A three-helix minibinder against primosomal replication protein N: a case study in side-chain substitution

The target is primosomal replication protein N from Alcaligenaceae, a bacterial protein of DNA replication; the chain used here may be one domain of it.

Target sequence: MFVNQVQLQARLLEVKPLRHTPAGLPALDLVLQHQSEIIEASHPRMIELIIHARILGETAMVMSGVALGSEVRVKGFLAQARKNSGRVILHIQSVQFPSNAVAMVHSTV

The binder is a minibinder of 65 residues.

Starting design: GLEELKKELLKEFKEELKEKPEMPEEIKKRFLKQMIKVLKEDDIEGAYRTEDDFPAVYYYMMMNQ

Here is the predicted structure of the unmutated complex.
């Protein structure tokens, strides 16, 4: 079984209205903007990334009320958006907020 | 054109539903009903979203079960 795990710190660039899938799960579609400087073989490199994301379940309801531009740390996995599109979407499983970091540190695994 | 795209999207989605026999039939029926609805409304973005929702719901259920 292969590993598929992503951790990303980003801000909310776009948040679509909360909706529900045909299965009845809350769903939220987002666009995240990430900027960082990383060290690769002792060399600094600037990274800019805009990625589409989706949240299902209770986390979608929580995130639907968060203001654009808010900074978040997300954990999730990548999956293909459509069979024929070639695009990927970040499926968010958990969200932490920098202003609530202490409370989020004690979250269950 | 649009009508050809809609026919292709519906055909492909029906095939995708058959590829997941472990999904409850009631849930697959809801997805099909939603796809037909958005296509009748010429809501192609809604059709793509519905197509994406099905595997996402499947994975969510497998990851949380």
């Amino acid at each position: 079984m292969f590993v598929n795990q992503v951790q990303l710190q980003a801000r909310l660039l776009e948040v679509k209205p909360l909706r529900h899938t045909p299965a009845g799960l809350p769903a939220l579609d987002l666009v995240l903007q990430h900027q960082s400087e990383i060290i690769e073989a002792s060399h600094p490199r600037m990274i800019e990334l805009i990625i589409h994301a989706r949240i299902l379940g209770e986390t979608a309801m929580v995130m639907s009320g968060v203001a654009l531009g808010s900074e978040v740390r997300v954990k999730g996995f990548l999956a293909q958006a459509r069979k024929n599109s070639g695009r990927v979407i970040l499926h968010i499983q958990s969200v932490q907020f920098p202003s609530n970091a202490v409370a989020m540190v004690h979250s269950t695994v | 054109g649009l009508e050809e795209l809609k026919k292709e999207l519906l055909k492909e989605f029906k095939e995708e539903l058959k590829e997941k026999p472990e999904m409850p039939e009631e849930i697959k029926k809801r997805f099909l009903k939603q796809m037909i609805k958005v296509l009748k409304e010429d809501d192609i973005e809604g059709a793509y979203r519905t197509e994406d929702d099905f595997p996402a719901v499947y994975y969510y259920m497998m990851m949380n079960q």

The structures and the verdicts on binding below all come from a structure prediction model; none has been tested by experiment.

The site on the target is a patch of strands with loops at its edge. The strands contribute the target's Arg19, Thr21, Leu25, Arg54, Leu56, Phe77, Ala79, Ile89 and His91, among others. The loops add Pro22, Ala23, Gly57, Ala81, Arg82, Lys83 and Arg87. The surface is therefore mixed: greasy and aromatic patches lie among several positively charged side chains.

The starting design meets this site with its second and third helices. On helix 2, the binder's Ile27 touches the target's Ala23, while Arg30, Phe31 and Gln34 lie against Pro22. Helix 3 carries most of the rest. Its acidic residues face the target's basic ones: Glu45 pairs with Lys16, Glu51 with Arg82, Asp52 with Arg54, and Asp53 with both Arg19 and Arg54. Its Val57, Tyr59 and Tyr60 cover the greasy part, which includes Leu25, Leu56 and Phe77. One contact looks awkward on paper: the binder's Arg49 sits close to the target's Arg19, two like charges side by side. Each candidate below alters one or two residues of the working design, which at first is this starting design.

The first candidate combines two substitutions, Arg30Glu on helix 2 and Glu51Asp on helix 3. Its predicted binding is greatly reduced, and the working design stays as it is. Before the change, the binder's Arg30 lies against the target's Pro22 and its Glu51 forms a salt bridge with the target's Arg82. In the candidate neither new side chain is placed reliably, so there are no new contacts to interpret. Since the two changes came together, the loss cannot be assigned to either.

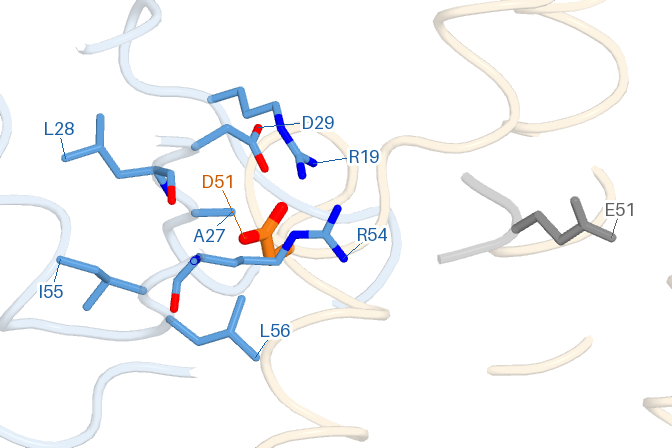
Glu51Asp laid onto the earlier design's pose, with the old side chain in gray, the new one in orange and the target's residues, including Arg54 and Leu56, in blue. Throughout, dashed lines are the polar contacts of just the one model drawn; a bond that most other predictions lack is treated as absent in the text.

Next come Asp52Tyr and Ala56Phe, both on helix 3. This candidate is a far poorer predicted binder and is not carried forward. The binder's Asp52 had a salt bridge with the target's Arg54, a hydrogen bond from its own backbone to that residue, and contact with Ala81. Tyr52 lies against Arg54, Ala81 and Arg82 instead, without the charge pairing. At position 56, a small alanine that only grazed the target becomes a phenylalanine resting on Arg54, Leu56 and His91. The candidate thus has more surface in contact at these two positions and still fares much worse. Losing a negative charge beside arginines may be part of the reason, but the pair cannot be separated here.

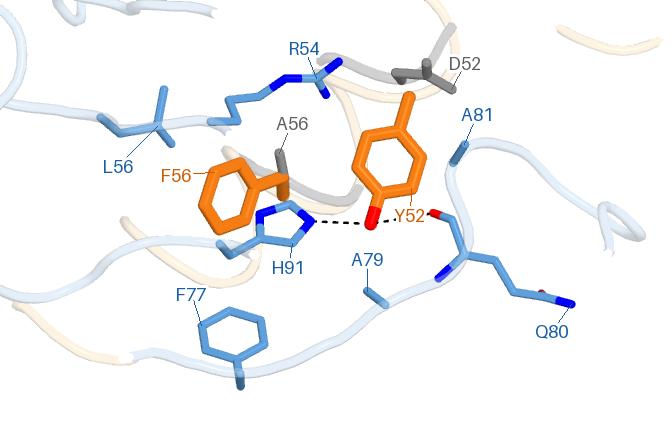
Asp52Tyr and Ala56Phe beside the target's Arg54, Leu56, Ala81 and His91.

Arg49Lys, on helix 3, is a single substitution. Predicted binding is greatly reduced, and the working design is kept. The binder's Arg49 lies against the target's Arg19 despite the like charges; Lys49 has no dependable position in the model. Lysine keeps the positive charge, so the exchange presumably does nothing to ease the repulsion. That does not explain why lysine should be so much poorer than arginine, and the contacts leave the question open.

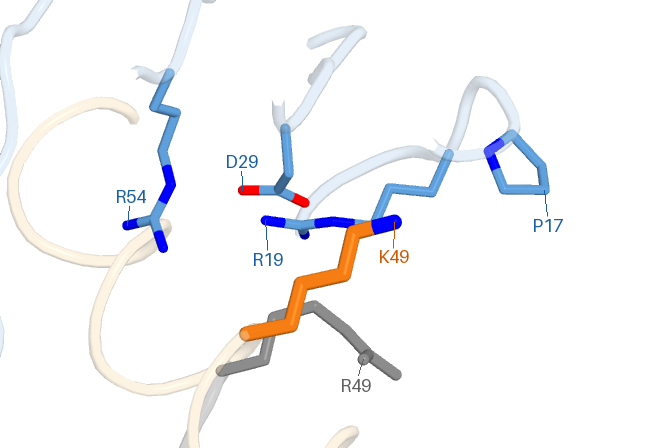
Arg49Lys laid onto the earlier design's pose, near the target's Arg19, Asp29 and Arg54.

Another candidate returns to position 52 with Asp52Leu alone. It is a poorer predicted binder, and the working design does not change. Leu52 still touches the target's Arg54 and adds contacts with Ile89 and His91, but the salt bridge and the backbone hydrogen bond to Arg54 are gone. Elsewhere, the binder's Tyr59 loses Phe77, and its Tyr60 loses Leu56 and Gly57. A likely reason is that an uncharged side chain cannot pair with the target's arginine, and the greasy contacts it gains do not make up for that.

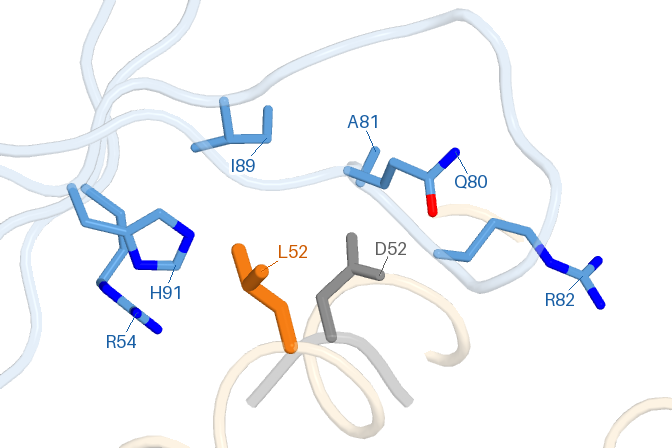
Asp52Leu among the target's Arg54, Ala81, Arg82, Ile89 and His91.

The following candidate joins Gln34Arg on helix 2 to Tyr60Asp on helix 3. Predicted binding is reduced, so neither substitution is retained. Arg34 keeps the contact that Gln34 had with the target's Pro22. At position 60 the change is larger: the tyrosine covered Leu25, Leu56 and Gly57, whereas the aspartate only grazes Leu25. A small charged side chain seems a poor replacement for a large aromatic one on this greasy surface, although the double change prevents a firm assignment.

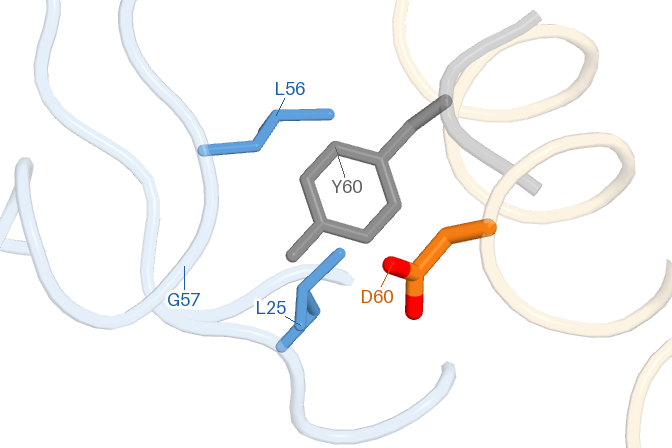
Tyr60Asp facing the target's Leu25, Leu56 and Gly57.

Tyr60Asn tests the same position by itself. The result is again a poorer predicted binder, and Tyr60 stays in the working design. Asn60 holds on to the target's Leu25 but gives up Leu56 and Gly57, and the neighboring Tyr59 loses its contact with Phe77. Asparagine has no charge, so charge alone cannot account for the loss here. The smaller size of the side chain is the more plausible cause.

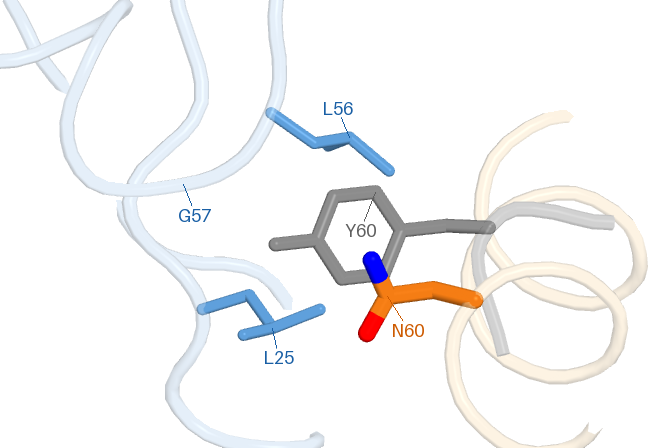
Tyr60Asn facing the target's Leu25, Leu56 and Gly57.

Position 49 comes up once more, now as Arg49Gln. Predicted binding is improved, and this candidate becomes the working design. Gln49 still lies against the target's Arg19, as the arginine did, but without a positive charge of its own. The simplest inference is that removing one of two like charges relieves a repulsion while the contact is kept. The lysine result fits this in part, since lysine retains the charge.

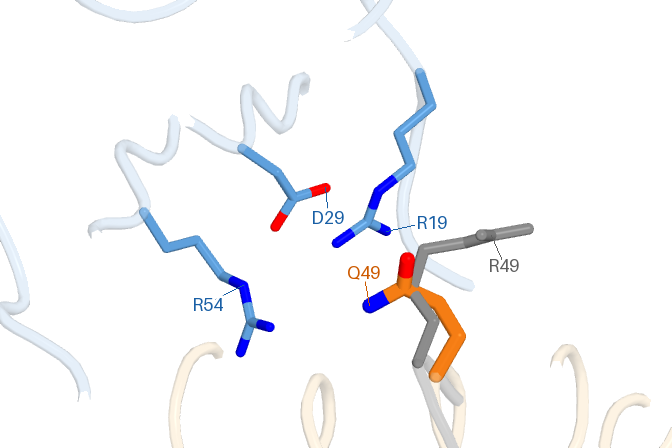
Arg49Gln near the target's Arg19, Asp29 and Arg54.

With Gln49 in place, the next candidate carries Tyr60Leu. It is a far poorer predicted binder, and the working design keeps its tyrosine. Leu60 touches only the target's Leu56, so Leu25 and Gly57 are left without this partner. Leucine is greasy, yet it does worse than might be expected from that property alone. As with aspartate and asparagine, the replacement is smaller than tyrosine and covers less of the target, which probably matters more than greasiness.

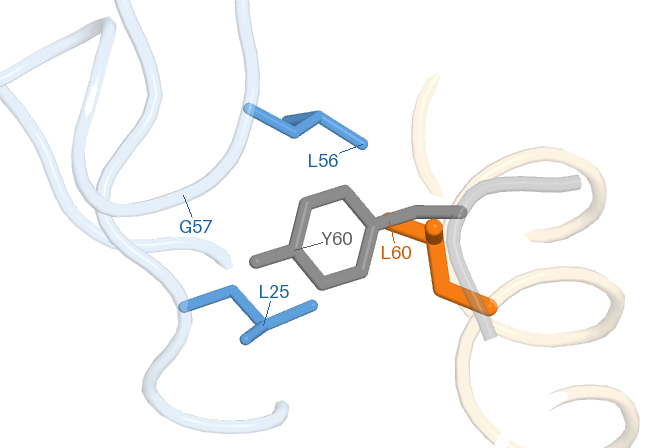
Tyr60Leu facing the target's Leu25, Leu56 and Gly57.

Phe31Lys moves attention to helix 2. Predicted binding is greatly reduced, and the substitution is dropped. In the working design the binder's Phe31 rests on the target's Pro22; the model gives Lys31 no reliable placement. A charged, flexible side chain is probably a poor match for a proline that an aromatic ring can cover.

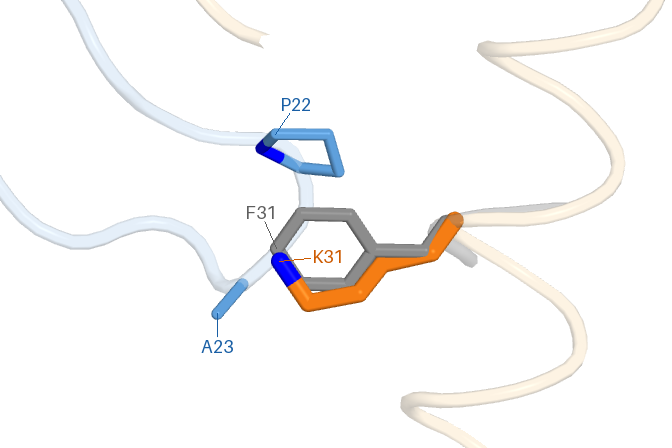
Phe31Lys laid onto the earlier design's pose, beside the target's Pro22 and Ala23.

Phe31Leu and Tyr48Phe are then introduced together, one on helix 2 and the other on helix 3. The candidate is a far poorer predicted binder, and the working design is unaltered. Phe31 had lain against the target's Pro22 and Tyr48 against its Arg82. Neither replacement is positioned with any certainty. Both changes are mild in character, one greasy residue for another and the loss of a single hydroxyl group, so the size of the drop is striking. The contacts do not reveal which substitution is responsible.

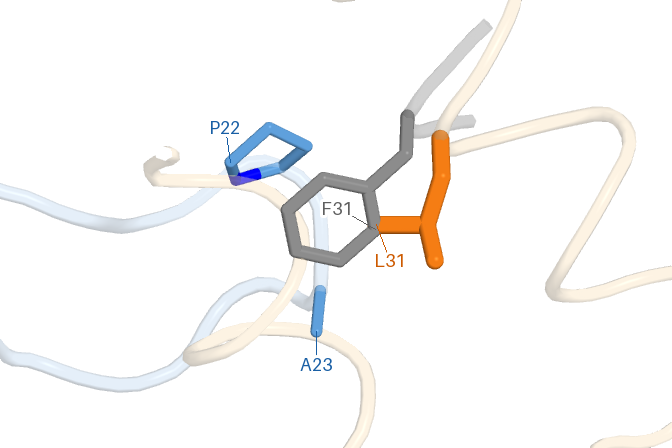
Phe31Leu laid onto the earlier design's pose, beside the target's Pro22 and Ala23.

Asp52Tyr appears again, this time with Val57Leu, also on helix 3. Predicted binding is greatly reduced, and nothing is carried forward. In the working design Asp52 pairs with the target's Arg54 and Arg87, while Val57 sits over Thr21, Ala23 and Leu25. Neither Tyr52 nor Leu57 is placed dependably. Loss of the acid is a reasonable suspect, given the arginines around it, but the effect of the slightly larger Leu57 cannot be separated from it.

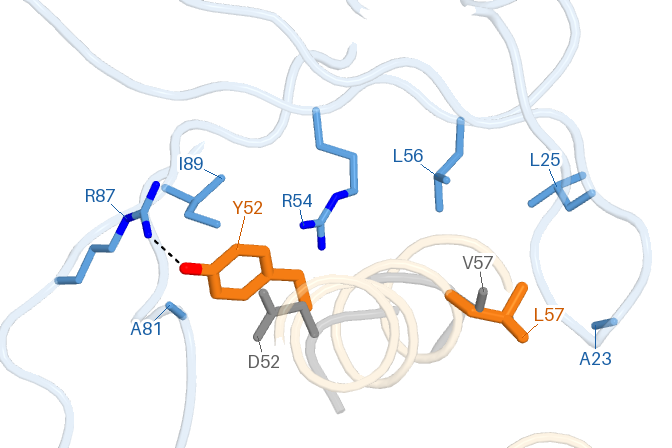
Asp52Tyr and Val57Leu near the target's Leu25, Arg54, Arg87 and Ile89.

The next pair is Pro55Gln and Ala56Ser, adjacent residues on helix 3. Predicted binding is improved, and both substitutions enter the working design. Gln55, like Pro55, does little more than graze the target's Ala81. Ser56 forms a hydrogen bond with Arg54, where the alanine had only slight contact. Other parts of the interface shift too: the binder's Phe31 now reaches Ala23, and its Tyr59 reaches Ala79 and His91, while Gln49 no longer touches Arg19. The small polar serine may help by engaging the arginine, but the credit belongs to the pair until one is tried without the other.

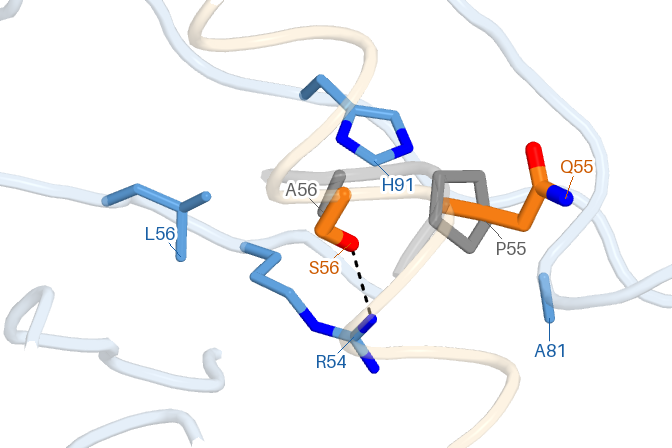
Pro55Gln and Ala56Ser near the target's Arg54, Leu56, Ala81 and His91.

Arg30Ala on helix 2 is now combined with Asp52Asn on helix 3. This is a poorer predicted binder, and the working design remains. Ala30 still touches the target's Pro22 but loses the hydrogen bond that the arginine side chain made to the backbone of Ala23. Asn52 gains hydrogen bonds to Arg54 and to the backbone of Ala81, and the binder's Asp53 picks up a salt bridge with Arg54. These gains do not rescue the candidate. Asparagine lacks the negative charge of aspartate, which may count against it among arginines, though the loss at position 30 may matter as much.

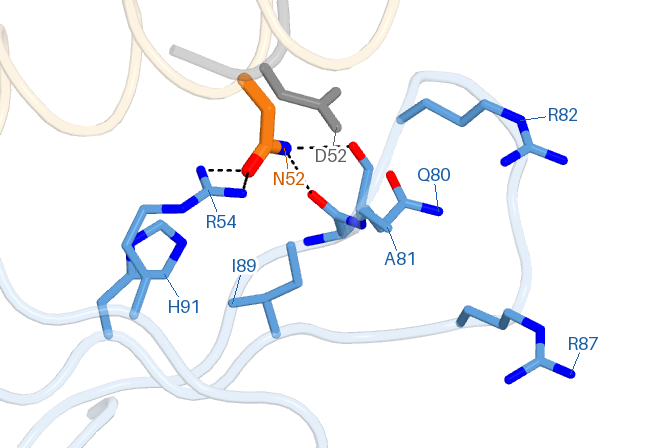
Asp52Asn near the target's Arg54, Ala81, Arg82 and Arg87.

Asp52Glu keeps the charge at position 52 and lengthens the side chain. Predicted binding is improved, and the candidate becomes the working design. In the preceding working design, Asp52 did no more than lie against the target's Ala81. Glu52 forms salt bridges with Arg54, Arg82 and Arg87, and it also rests on Ala81 and Arg82. The inference is straightforward: the longer acid can engage more of the positive charge around it.

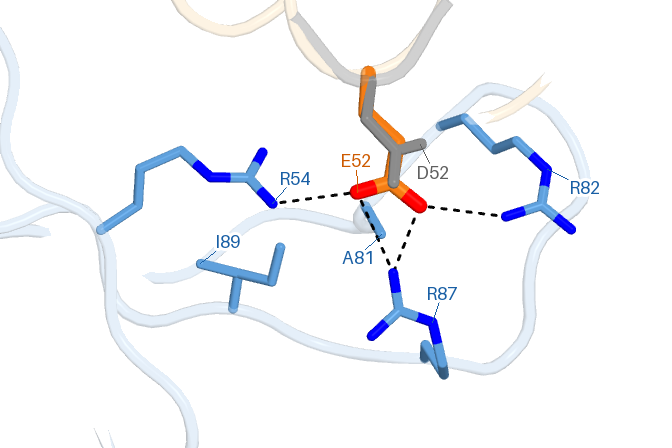
Asp52Glu among the target's Arg54, Ala81, Arg82 and Arg87.

One residue earlier on helix 3, Glu51Arg reverses a charge. Predicted binding is about unchanged, so the working design stays as it is. Glu51 had rested on the target's Arg82, with its side chain hydrogen-bonded to the backbone of Lys83. Arg51 loses both contacts and brings a like charge close to Arg82. At the same time, the binder's Glu16 on helix 1 comes to lie against Lys83. That new contact may offset part of the cost, but the contacts do not settle why the balance comes out level.

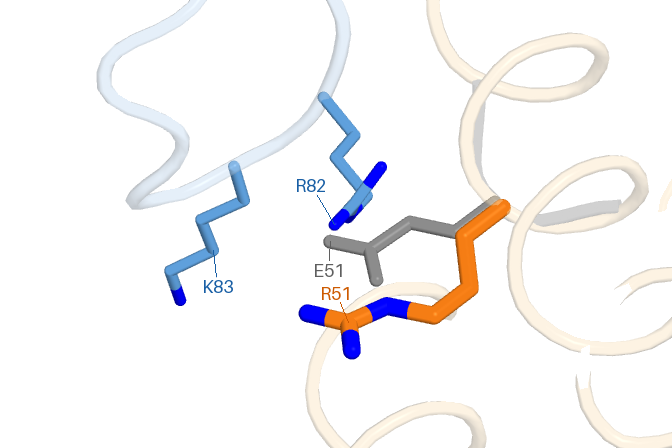
Glu51Arg beside the target's Arg82 and Lys83.

Glu52Tyr puts tyrosine at position 52 without any companion change. Predicted binding is reduced, and Glu52 is retained. Tyr52 makes a hydrogen bond to the target's Asp29 and lies against Arg54, Ala81 and Ile89, and the binder's Asp53 gains contact with Pro22 and a salt bridge with Arg54. The three salt bridges of Glu52 are lost, however. Tyrosine carries no negative charge to answer the arginines, which probably outweighs its new contacts.

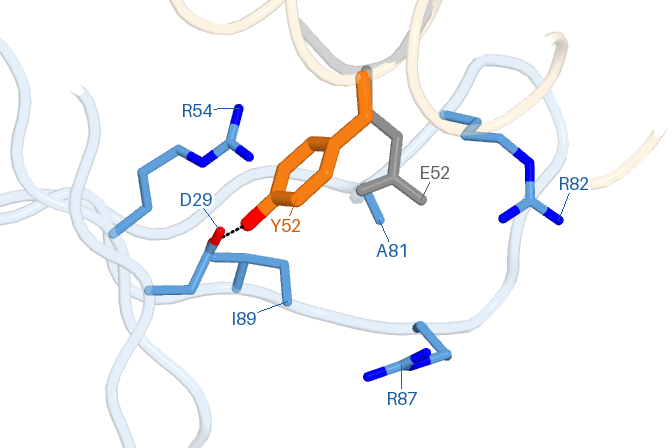
Glu52Tyr among the target's Asp29, Arg54, Arg82, Arg87 and Ile89.

Lys20His, in a loop of the binder, is paired with Glu52Asp on helix 3. The candidate is a poorer predicted binder, and the working design is kept. Neither Lys20 nor His20 has a lasting contact with the target. Asp52 keeps the salt bridge with Arg82 and still touches Ala81 and Arg82, but it loses the pairings with Arg54 and Arg87. The shorter acid probably reaches less of the target's charge, in keeping with the gain seen when aspartate became glutamate. A contribution from position 20 cannot be excluded.

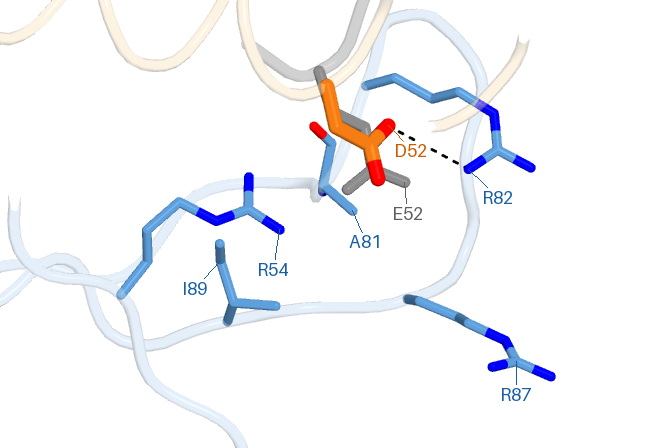
Glu52Asp among the target's Arg54, Ala81, Arg82 and Arg87.

Ser56Glu places a larger, acidic side chain at position 56. It gives a far poorer predicted binder, and Ser56 remains. At its own position the new residue looks well connected: Glu56 forms a salt bridge with the target's Arg54, a hydrogen bond with His91, and contacts with Arg54, Leu56 and His91. Losses appear elsewhere, as the binder's Glu19 gives up its salt bridge with Lys83, Arg30 its hydrogen bond to the backbone of Ala23, and Tyr59 its contact with Phe77. The bulk of glutamate may be poorly tolerated here, so that local gains come at the expense of the wider interface.

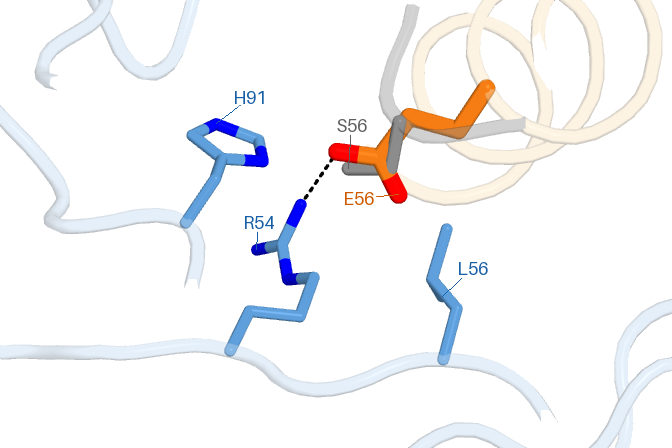
Ser56Glu beside the target's Arg54, Leu56 and His91.

Asp53Met and Tyr59His, both on helix 3, are made together. Predicted binding is greatly reduced, and neither is adopted. Asp53 had a salt bridge with the target's Arg19 and contact with Thr21; Met53 keeps Thr21 and adds Ala27 and Arg54, but cannot pair with a positive charge. His59 retains Phe77 and loses Ala79 and His91. On helix 2, Arg30 loses its hydrogen bond to the backbone of Ala23, and Phe31 its contact with that residue. Lost charge pairing and a smaller ring may both contribute, in proportions that remain unknown.

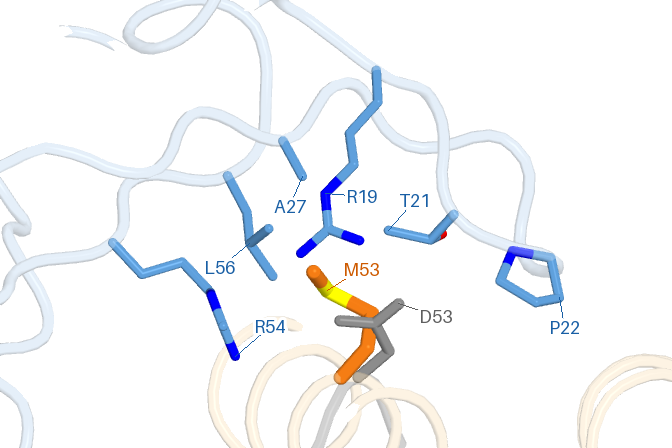
Asp53Met near the target's Arg19, Thr21, Ala27 and Arg54.

The best design overall is the working design that carries Arg49Gln, Pro55Gln, Ala56Ser and Asp52Glu, and it is a far better predicted binder than the starting design.

Final design: GLEELKKELLKEFKEELKEKPEMPEEIKKRFLKQMIKVLKEDDIEGAYQTEEDFQSVYYYMMMNQ

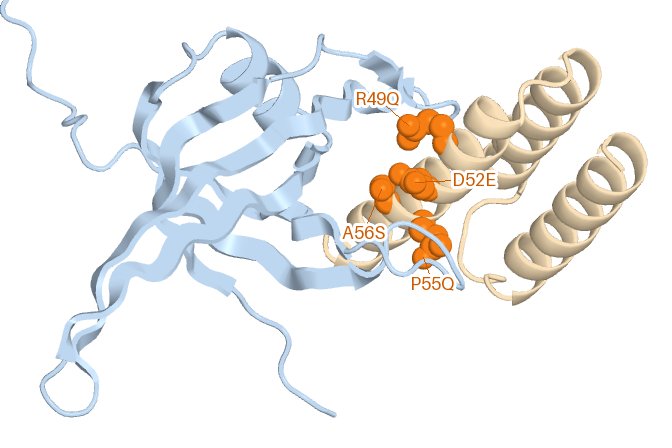
The whole final complex, with the target in pale blue, the binder in pale orange and the side chains that differ from the starting design as orange spheres.

What this target wants from a binder, as far as the predictions show, is a helix that offers acid to its arginines and aromatic bulk to its greasy surface. Position 52 gives the clearest lesson. Glutamate, which pairs with the target's Arg54, Arg82 and Arg87, is favored over aspartate, and leucine and tyrosine each do worse than the acid they replace. Asparagine also came out poorer, but only alongside a change at position 30.

Position 60 calls for tyrosine, which spans Leu25, Leu56 and Gly57. Leucine and asparagine are poorer on their own, and aspartate was poorer in a pair. At position 31 phenylalanine is favored against Pro22 and Ala23: lysine is much poorer by itself, while the case against leucine rests on a double change. Position 56 appears to want a small residue. Glutamate is much poorer there despite its good local contacts, phenylalanine failed in company, and serine came in with Gln55, so its own share of that gain is unproven.

Near the target's Arg19, position 49 is better served by neutral glutamine than by arginine or lysine. Not every charge matters equally, however, since Glu51 could become arginine with little predicted effect. Asp53, Val57 and Tyr59 hold contacts that look worth keeping, with Arg19, with Thr21, Ala23 and Leu25, and with Phe77, Ala79 and His91 respectively, but they were changed only in pairs. The same caution applies to Arg30 and Tyr48.

The predictions therefore favor keeping the large aromatics over the greasy patch, placing a long acid among the arginines, and avoiding positive charge beside Arg19 and bulk at position 56. They also warn against judging a substitution by its own contacts alone, because several candidates gained contacts at the altered residue and were still poorer predicted binders.